# Designing a minibinder for an Acidobacteriota BFN domain

The target is a BFN domain-containing protein from an Acidobacteriota bacterium.

Target sequence: MPEAVIGTLCWICGVLRKEKIPFQVVGDIAILLEGASPLVSTVELLVSAKSLPRLIRTVQDRITEYPWRRRNERWDLVMMVLNNDDVVVSVGVIDGARVRVGTSSEWVDVVIDLEASRVVTLRGVEIPIASCSELATELRLPTPSEEFP

Starting binder sequence: MTKEEIDELNALFIEFIMEHPPDDDDDPEHRKELERKVRRIVRAAKKMKDPRQARALLKHFLRIFRSKGFEAAAEILEDLMEELEQ

Structure prediction before any mutation:
């Protein structure tokens, strides 16, 4: 994992902990911390809709995309995008989030208890990750470069 | 404007975008529901202690609606903001 990504991961985890905002890390970082070897270039995490206003105010000068609903072939959720030291942070809202898993054409509600995370320590920082690595893979959030028609 | 008031207005904005997908249509009943929900945001802004700061946050939401191509919500919000200024 690139040093810039580690630095931004530690930064956002510190912010969220200080504000007592429950969260879970998903996507390629969660897959890497579970023991696989994906290429990691972004930080991806989930928060609740209830916590998002406080997070917005706290990271206001880092926001590159204010919360907006996004939908691609796999995801339908509200997402906010930050930039910290040229690392993209994608913040997905778990409430109302839906995914298409595998070959299914049906949307499935995402049911994740943000308080029931697995915790992995990275450089002295506790990183809460999603408890199911297969779901974490399917929950890769849209990047700014992934557009819908 | 207090932190609590800012957070409340942002919470209403977030609730609004959670209920409305990126796509929009010209259904008159959908437009009426949309106006009702945007009025909820404007009413919350009207209750804020600092009207200049409340207007600044509404202008911020207006810019977002326009940048995302949600022109129906933008038109409604702009009209309601003009009503506030008398």
């Amino acid at each position: 994992m690139p040093e810039a990504v580690i630095g931004t991961l530690c930064w956002i985890c510190g912010v969220l902990r200080k504000e007592k905002i429950p969260f879970q890390v998903v996507g390629d970082i969660a897959i890497l911390l579970e023991g696989a070897s994906p290429l990691v270039s972004t930080v991806e995490l989930l928060v609740s809709a209830k916590s998002l206003p406080r997070l917005i105010r706290t990271v206001q000068d880092r926001i590159t995309e204010y919360p907006w609903r996004r939908r691609n072939e796999r995801w339908d959720l509200v997402m906010m995008v930050l930039n910290n030291d040229d690392v993209v942070v994608s913040v997905g809202v778990i409430d109302g989030a839906r995914v298409r898993v595998g070959t299914s054409s049906e949307w499935v509600d995402v049911v994740i208890d943000l308080e029931a995370s697995r915790v992995v320590t990275l450089r002295g920082v506790e990183i809460p990750i999603a408890s199911c690595s297969e779901l974490a893979t399917e929950l890769r959030l849209p990047t700014p470069s992934e557009e819908f028609p | 404007m207090t932190k609590e008031e800012i957070d409340e207005l942002n919470a209403l904005f977030i609730e609004f975008i959670m209920e409305h997908p990126p796509d929009d249509d010209d259904d008159p009943e959908h437009r009426k529901e949309l106006e009702r929900k945007v009025r909820r945001i404007v009413r919350a802004a009207k209750k804020m202690k600092d009207p200049r700061q409340a207007r600044a946050l509404l202008k911020h939401f207006l810019r977002i609606f326009r940048s995302k191509g949600f022109e129906a919500a933008a038109e409604i919000l702009e009209d309601l903001m003009e009503e506030l200024e008398q």

All structures and outcomes here are computed predictions, plausible but untested by experiment.

## Around the target's Y66 and W68

What happens when the starting design, the first baseline, receives F61Y and K68R? Predicted binding is weaker, and the baseline stays. In the binder's third helix, Y61 meets the target's Y66 more fully than F61 did. R68 behaves like the lysine, lying against the target's W68 and forming a salt bridge with E65, near the like-charged R70. These contacts do not explain the decline.

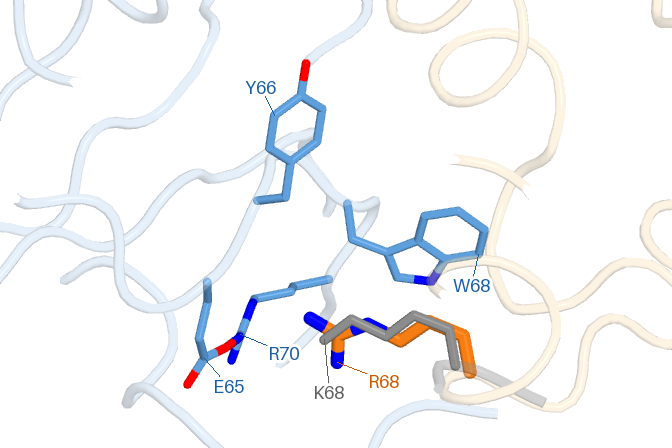
K68R beside the target's E65, Y66, W68 and R70, with the old side chain gray, the new one orange and target residues blue. Only one of the repeated predictions is pictured each time, with dashes for its possible hydrogen bonds; the text counts only contacts that most of the models share.

What about I17A, F65Y and K68R together? The variant ranks far worse and is set aside. In the binder's first helix, I17 reaches the target's P67, W68 and V78, whereas alanine reaches only W68. Y65 and R68 keep their predecessors' partners. Lost hydrophobic packing at position 17 is a likely cause, although the binder's I14 and F16 pick up contacts.

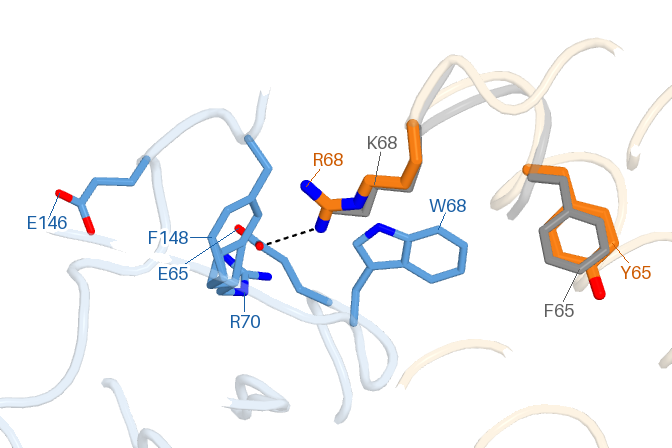
K68R and F65Y with the target's E65, W68, R70, E146 and F148.

How does the binder fare with F13Y, H20M and I64T? It is more likely to bind, by the model, and becomes the baseline. F13 sat against the target's Y66 and W68. Tyrosine sits against Y66 and P67 and hydrogen bonds to the P67 backbone, which may help fix the first helix in place. The smaller T64 keeps the target's W68 but leaves Y66, and M20 gives up the histidine's faint contact with R69. No substitution is tested alone, so the credit is shared.

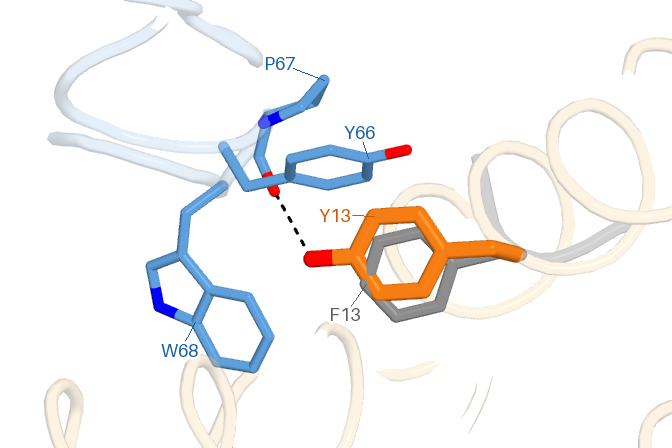
F13Y with the target's Y66, P67 and W68.

What do I14K, P22H and L57F do? They are predicted to diminish binding sharply and are discarded. The model cannot place this variant reliably, so its contacts are unknown. The binder's I14 lay against the target's nonpolar L52 and P53, where burying a charged lysine would probably be costly. Changing the binder's loop proline or enlarging L57 could also disturb its fold.

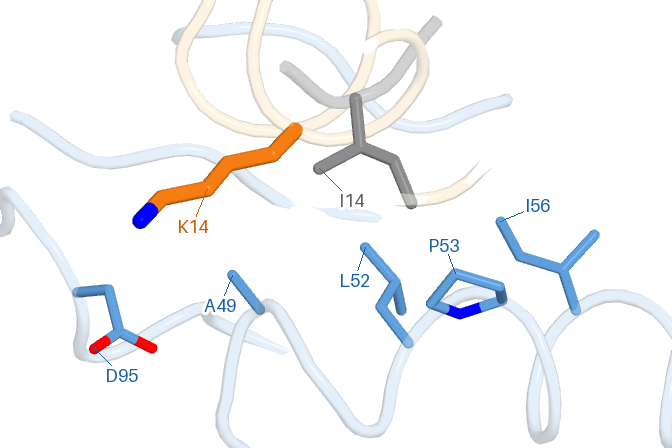
I14K, with the variant laid onto the earlier design's pose, near the target's A49, L52, P53, I56 and D95.

What do F61Y and K68R do on the present baseline? This time they are predicted to be advantageous, and both are carried forward. Y61 keeps contact with the target's Y66. R68 stays against W68, but its salt bridge moves from the target's E65 to E147. The binder's first helix also resettles, with A11 meeting the target's P53 and I14 trading P53 for I56 and P67. The same pair ranked worse earlier, so its value seems to depend on the surrounding binder residues.

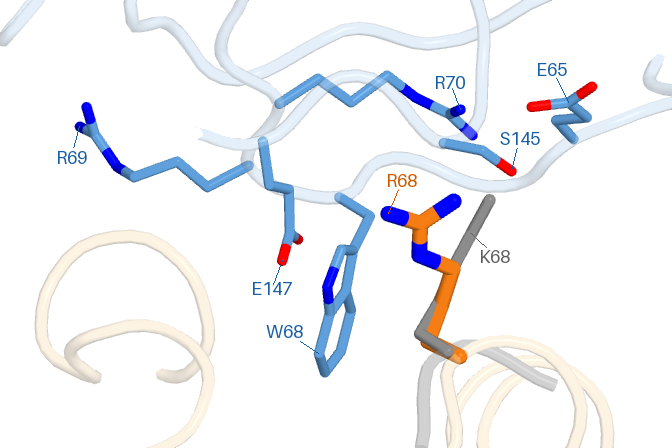
K68R with the target's E65, W68, R69, R70, S145 and E147.

What follows from Y61H, R68Q and F70G? Predicted binding is much weaker, so the baseline holds. H61 leaves the target's Y66, and glycine removes a ring that rested on W68. Q68 gains a hydrogen bond to the target's R70 but loses the salt bridge to E147. Thinning the cover over both target aromatic rings at once may be the problem.

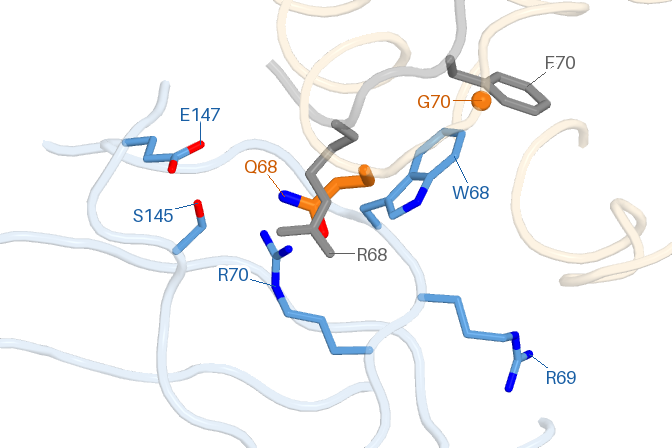
R68Q and F70G with the target's W68, R69, R70, S145 and E147.

How do Y13A and H60M compare with the baseline? They rank worse and are dropped. Alanine loses the tyrosine's packing with the target's Y66 and P67, along with its backbone hydrogen bond. M60 still touches Y66 but lacks the histidine's hydrogen bond to the target's Q60. Either loss could contribute, and a new bond from the binder's N10 to the target's P53 backbone apparently does not compensate.

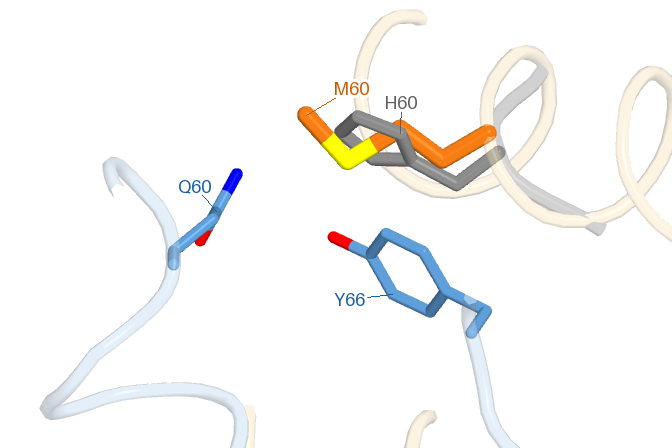
H60M with the target's Q60 and Y66.

## The target's P53 helix and the neighboring loop

What is the effect of D7N and N10K in the binder's first helix? The design is far less likely to bind, by the model, and is not kept. N7 remains against the target's P53 but loses the salt bridge to R57. K10 still meets P53 and I56, without the asparagine's hydrogen bond to Y66. Removing a negative charge and adding a positive one probably suits this helix poorly, since it displays the target's R54 and R57.

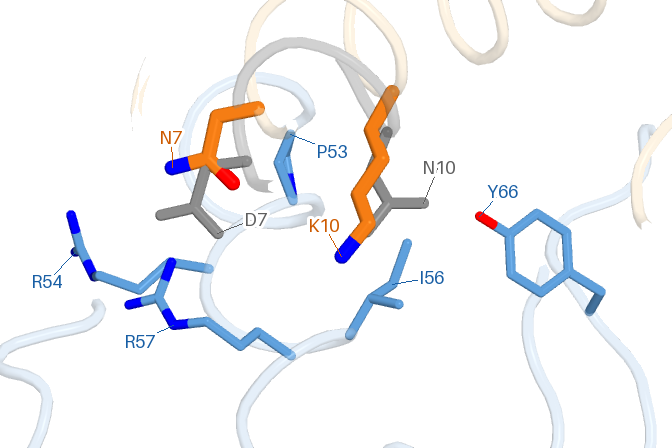
N10K and D7N with the target's P53, R54, I56, R57 and Y66.

How does the design respond to K3Y, A11L and Y61F? Binding is predicted to diminish, and the baseline remains. Each new residue keeps its partner on the target: Y3 with R57, L11 with P53 and F61 with Y66. However, the binder's I14 slips from I56 and P67 toward P53, and its T64 leaves Y66. The bulkier leucine may nudge the helix, but a similar I14 shift is a feature of the starting design, so the cause is uncertain.

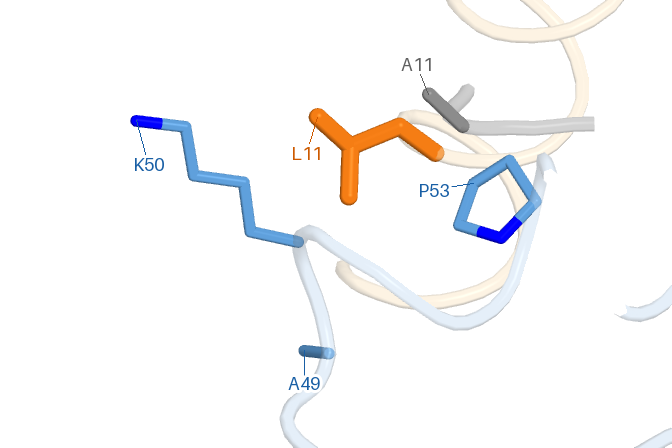
A11L with the target's A49, K50 and P53.

What about A11I, T64W and R68V? These are predicted to be very damaging and are left behind. I11 stays on the target's P53, while W64 spreads across E65, Y66 and W68. V68 retains W68 but cannot pair with E147. The binder's D7 loses P53 and its I17 loses P67, suggesting that the added bulk displaces neighboring contacts.

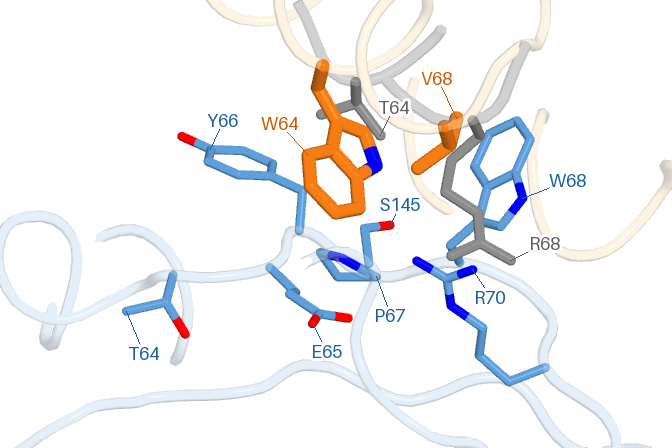
T64W and R68V with the target's T64, E65, Y66, P67, W68, R70 and S145.

## The rim around the target's R57, Y66 and W68

Do K3D, P22L and H60N change the picture? Predicted binding is about the same, so the baseline is unchanged. D3 replaces a like-charge encounter with a salt bridge to the target's R57, and L22 reaches R69 from the binder's loop. N60 keeps the target's Y66 but loses the hydrogen bond to Q60. Gains and losses may cancel, or each may matter little.

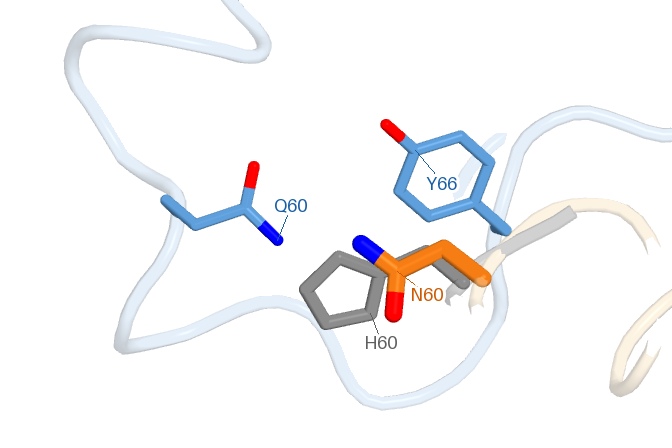
H60N with the target's Q60 and Y66.

Where do D23N, F65Y and R68M leave the design? They are predicted to be tolerated, without displacing the baseline. Binder position 23 stays clear of the target, and Y65 meets W68 as phenylalanine did. M68 gives up the salt bridge to the target's E147, but lies along W68 and R70 with no charge repulsion. A long side chain may therefore matter more here than a positive charge.

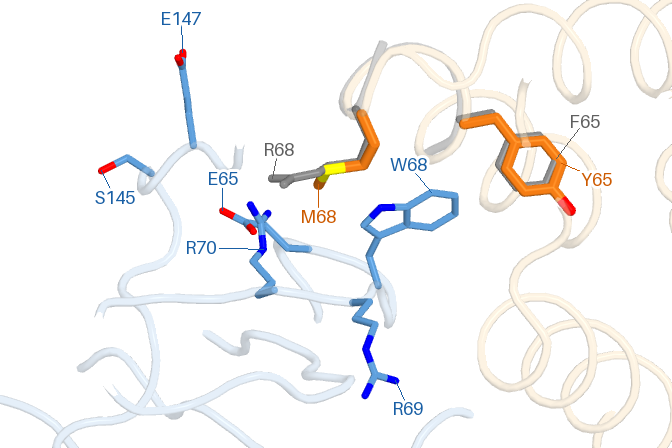
R68M and F65Y with the target's E65, W68, R69, R70, S145 and E147.

What results from D7Y and Y13Q? The variant ranks far worse and is abandoned. No dependable binding arrangement emerges, so only the old contacts can guide us. The substitutions remove the acid that paired with the target's R57 and the ring that met Y66 and P67. Losing both plausibly leaves the binder's first helix poorly anchored.

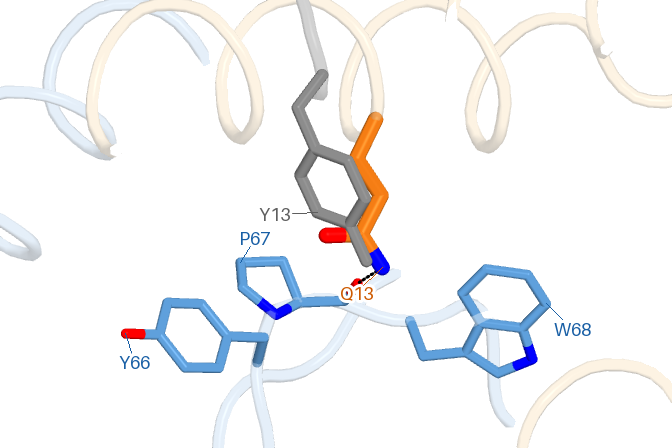
Y13Q with the target's Y66, P67 and W68.

How do Y61F and S67K fare? The design is about as likely to bind as before, by the model, and the baseline stands. F61 keeps contact with the target's Y66, suggesting that the tyrosine's hydroxyl is dispensable in this setting. K67 adds a salt bridge to the target's E65 where serine made no lasting contact, but the pair brings no net gain.

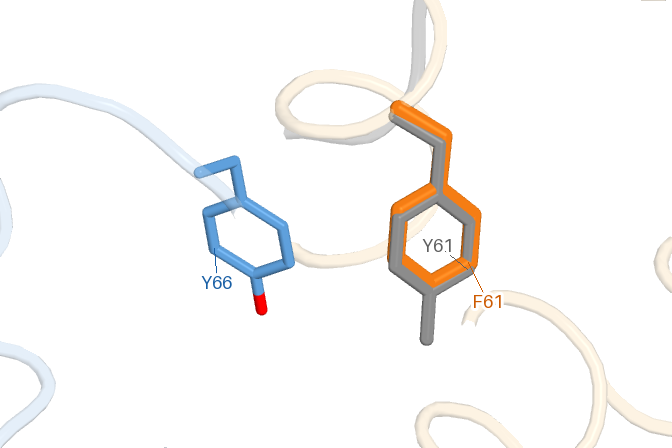
Y61F with the target's Y66.

What happens with L57I and F70G? Predicted binding hardly changes, and neither is adopted. I57 loses the leucine's light contacts with the target's Q60 and Y66, while G70 only grazes W68. The binder's F70 thus looks expendable here. The earlier steep decline involving F70G probably depended on the accompanying changes at positions 61 and 68.

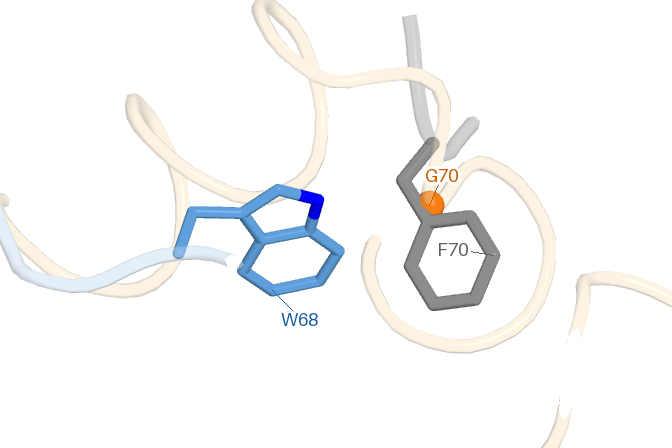
F70G with the target's W68.

## The patch around the target's L52 and I56

What do I14V, P22L and H30Y do together? They are predicted to boost binding and form the new baseline. The shorter V14 keeps the target's L52 and exchanges I56 and P67 for P53. L22 now rests against the target's W68, and the binder's M18 gains V93. Position 30 remains away from the interface. A better hydrophobic fit is plausible, but P22L also appeared in a neutral trial, and no single substitution can take the credit.

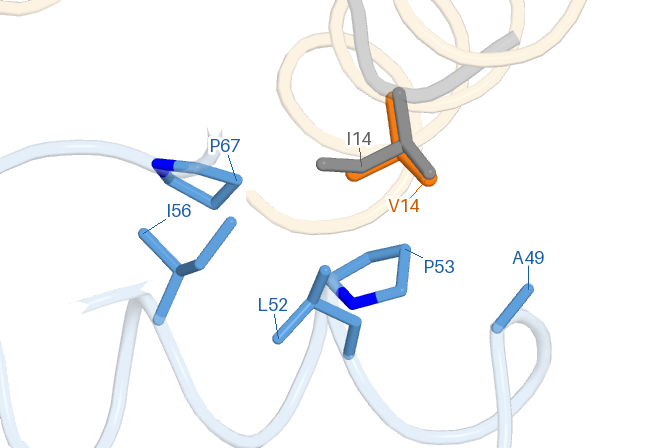
I14V with the target's A49, L52, P53, I56 and P67.

What is the result of K3Q, N10E and H60L? Predicted binding is weaker, and the baseline is retained. Q3 stays beside the target's R57 without repelling it, and E10 keeps P53 and I56 while adding a hydrogen bond to Y66. L60 loses the hydrogen bond to the target's Q60, and the binder's I6 and D7 fit less closely against R57. With contacts both gained and lost, the cause is unclear.

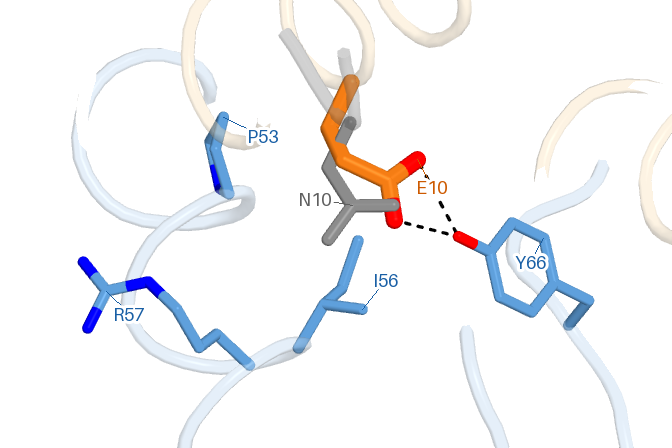
N10E with the target's P53, I56, R57 and Y66.

## What this target wants

The best design carries F13Y, I14V, H20M, P22L, H30Y, F61Y, I64T and K68R. It ranks far better than the start, and its interface is predicted with confidence.

Final binder sequence: MTKEEIDELNALYVEFIMEMPLDDDDDPEYRKELERKVRRIVRAAKKMKDPRQARALLKHYLRTFRSRGFEAAAEILEDLMEELEQ

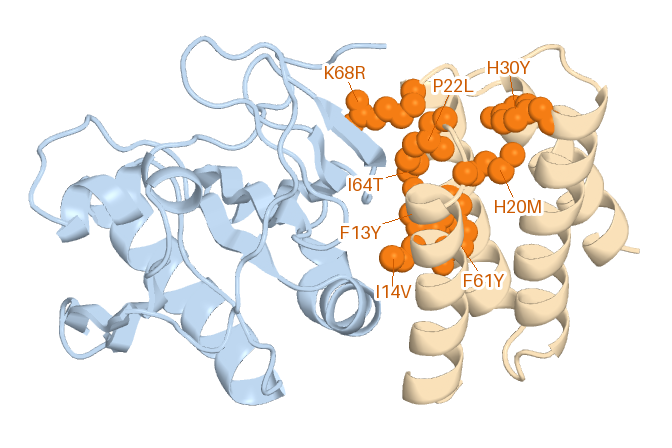
The whole final complex, with the target pale blue, the binder pale orange and side chains that differ from the start as orange spheres.

The predictions favor a binder that surrounds the target's Y66, P67 and W68. Supporting this are tyrosine at binder position 13, which also bonds to the P67 backbone, a sizeable hydrophobic residue at 17, and phenylalanine or tyrosine at 61 and 65. Threonine suits 64, and a long arginine or methionine suits 68. Histidine at 60 reaches the target's Q60, though asparagine is tolerated in one combination.

Along the target's P53 helix, the predictions favor aspartate at binder position 7 to pair with R57, asparagine at 10, a small residue at 11 and a branched hydrophobic residue at 14. The binder's M18 and L22 extend the nonpolar contact to the target's V78, V93 and W68.

The predictions argue against lysine at binder positions 10 or 14, extra bulk at 11 or 64, and removing the acid at 7, the ring at 13 or the bulk at 17. Added salt bridges at the rim bring no clear predicted gain. Every trial combines substitutions, so these preferences are inferences that may shift with the rest of the binder.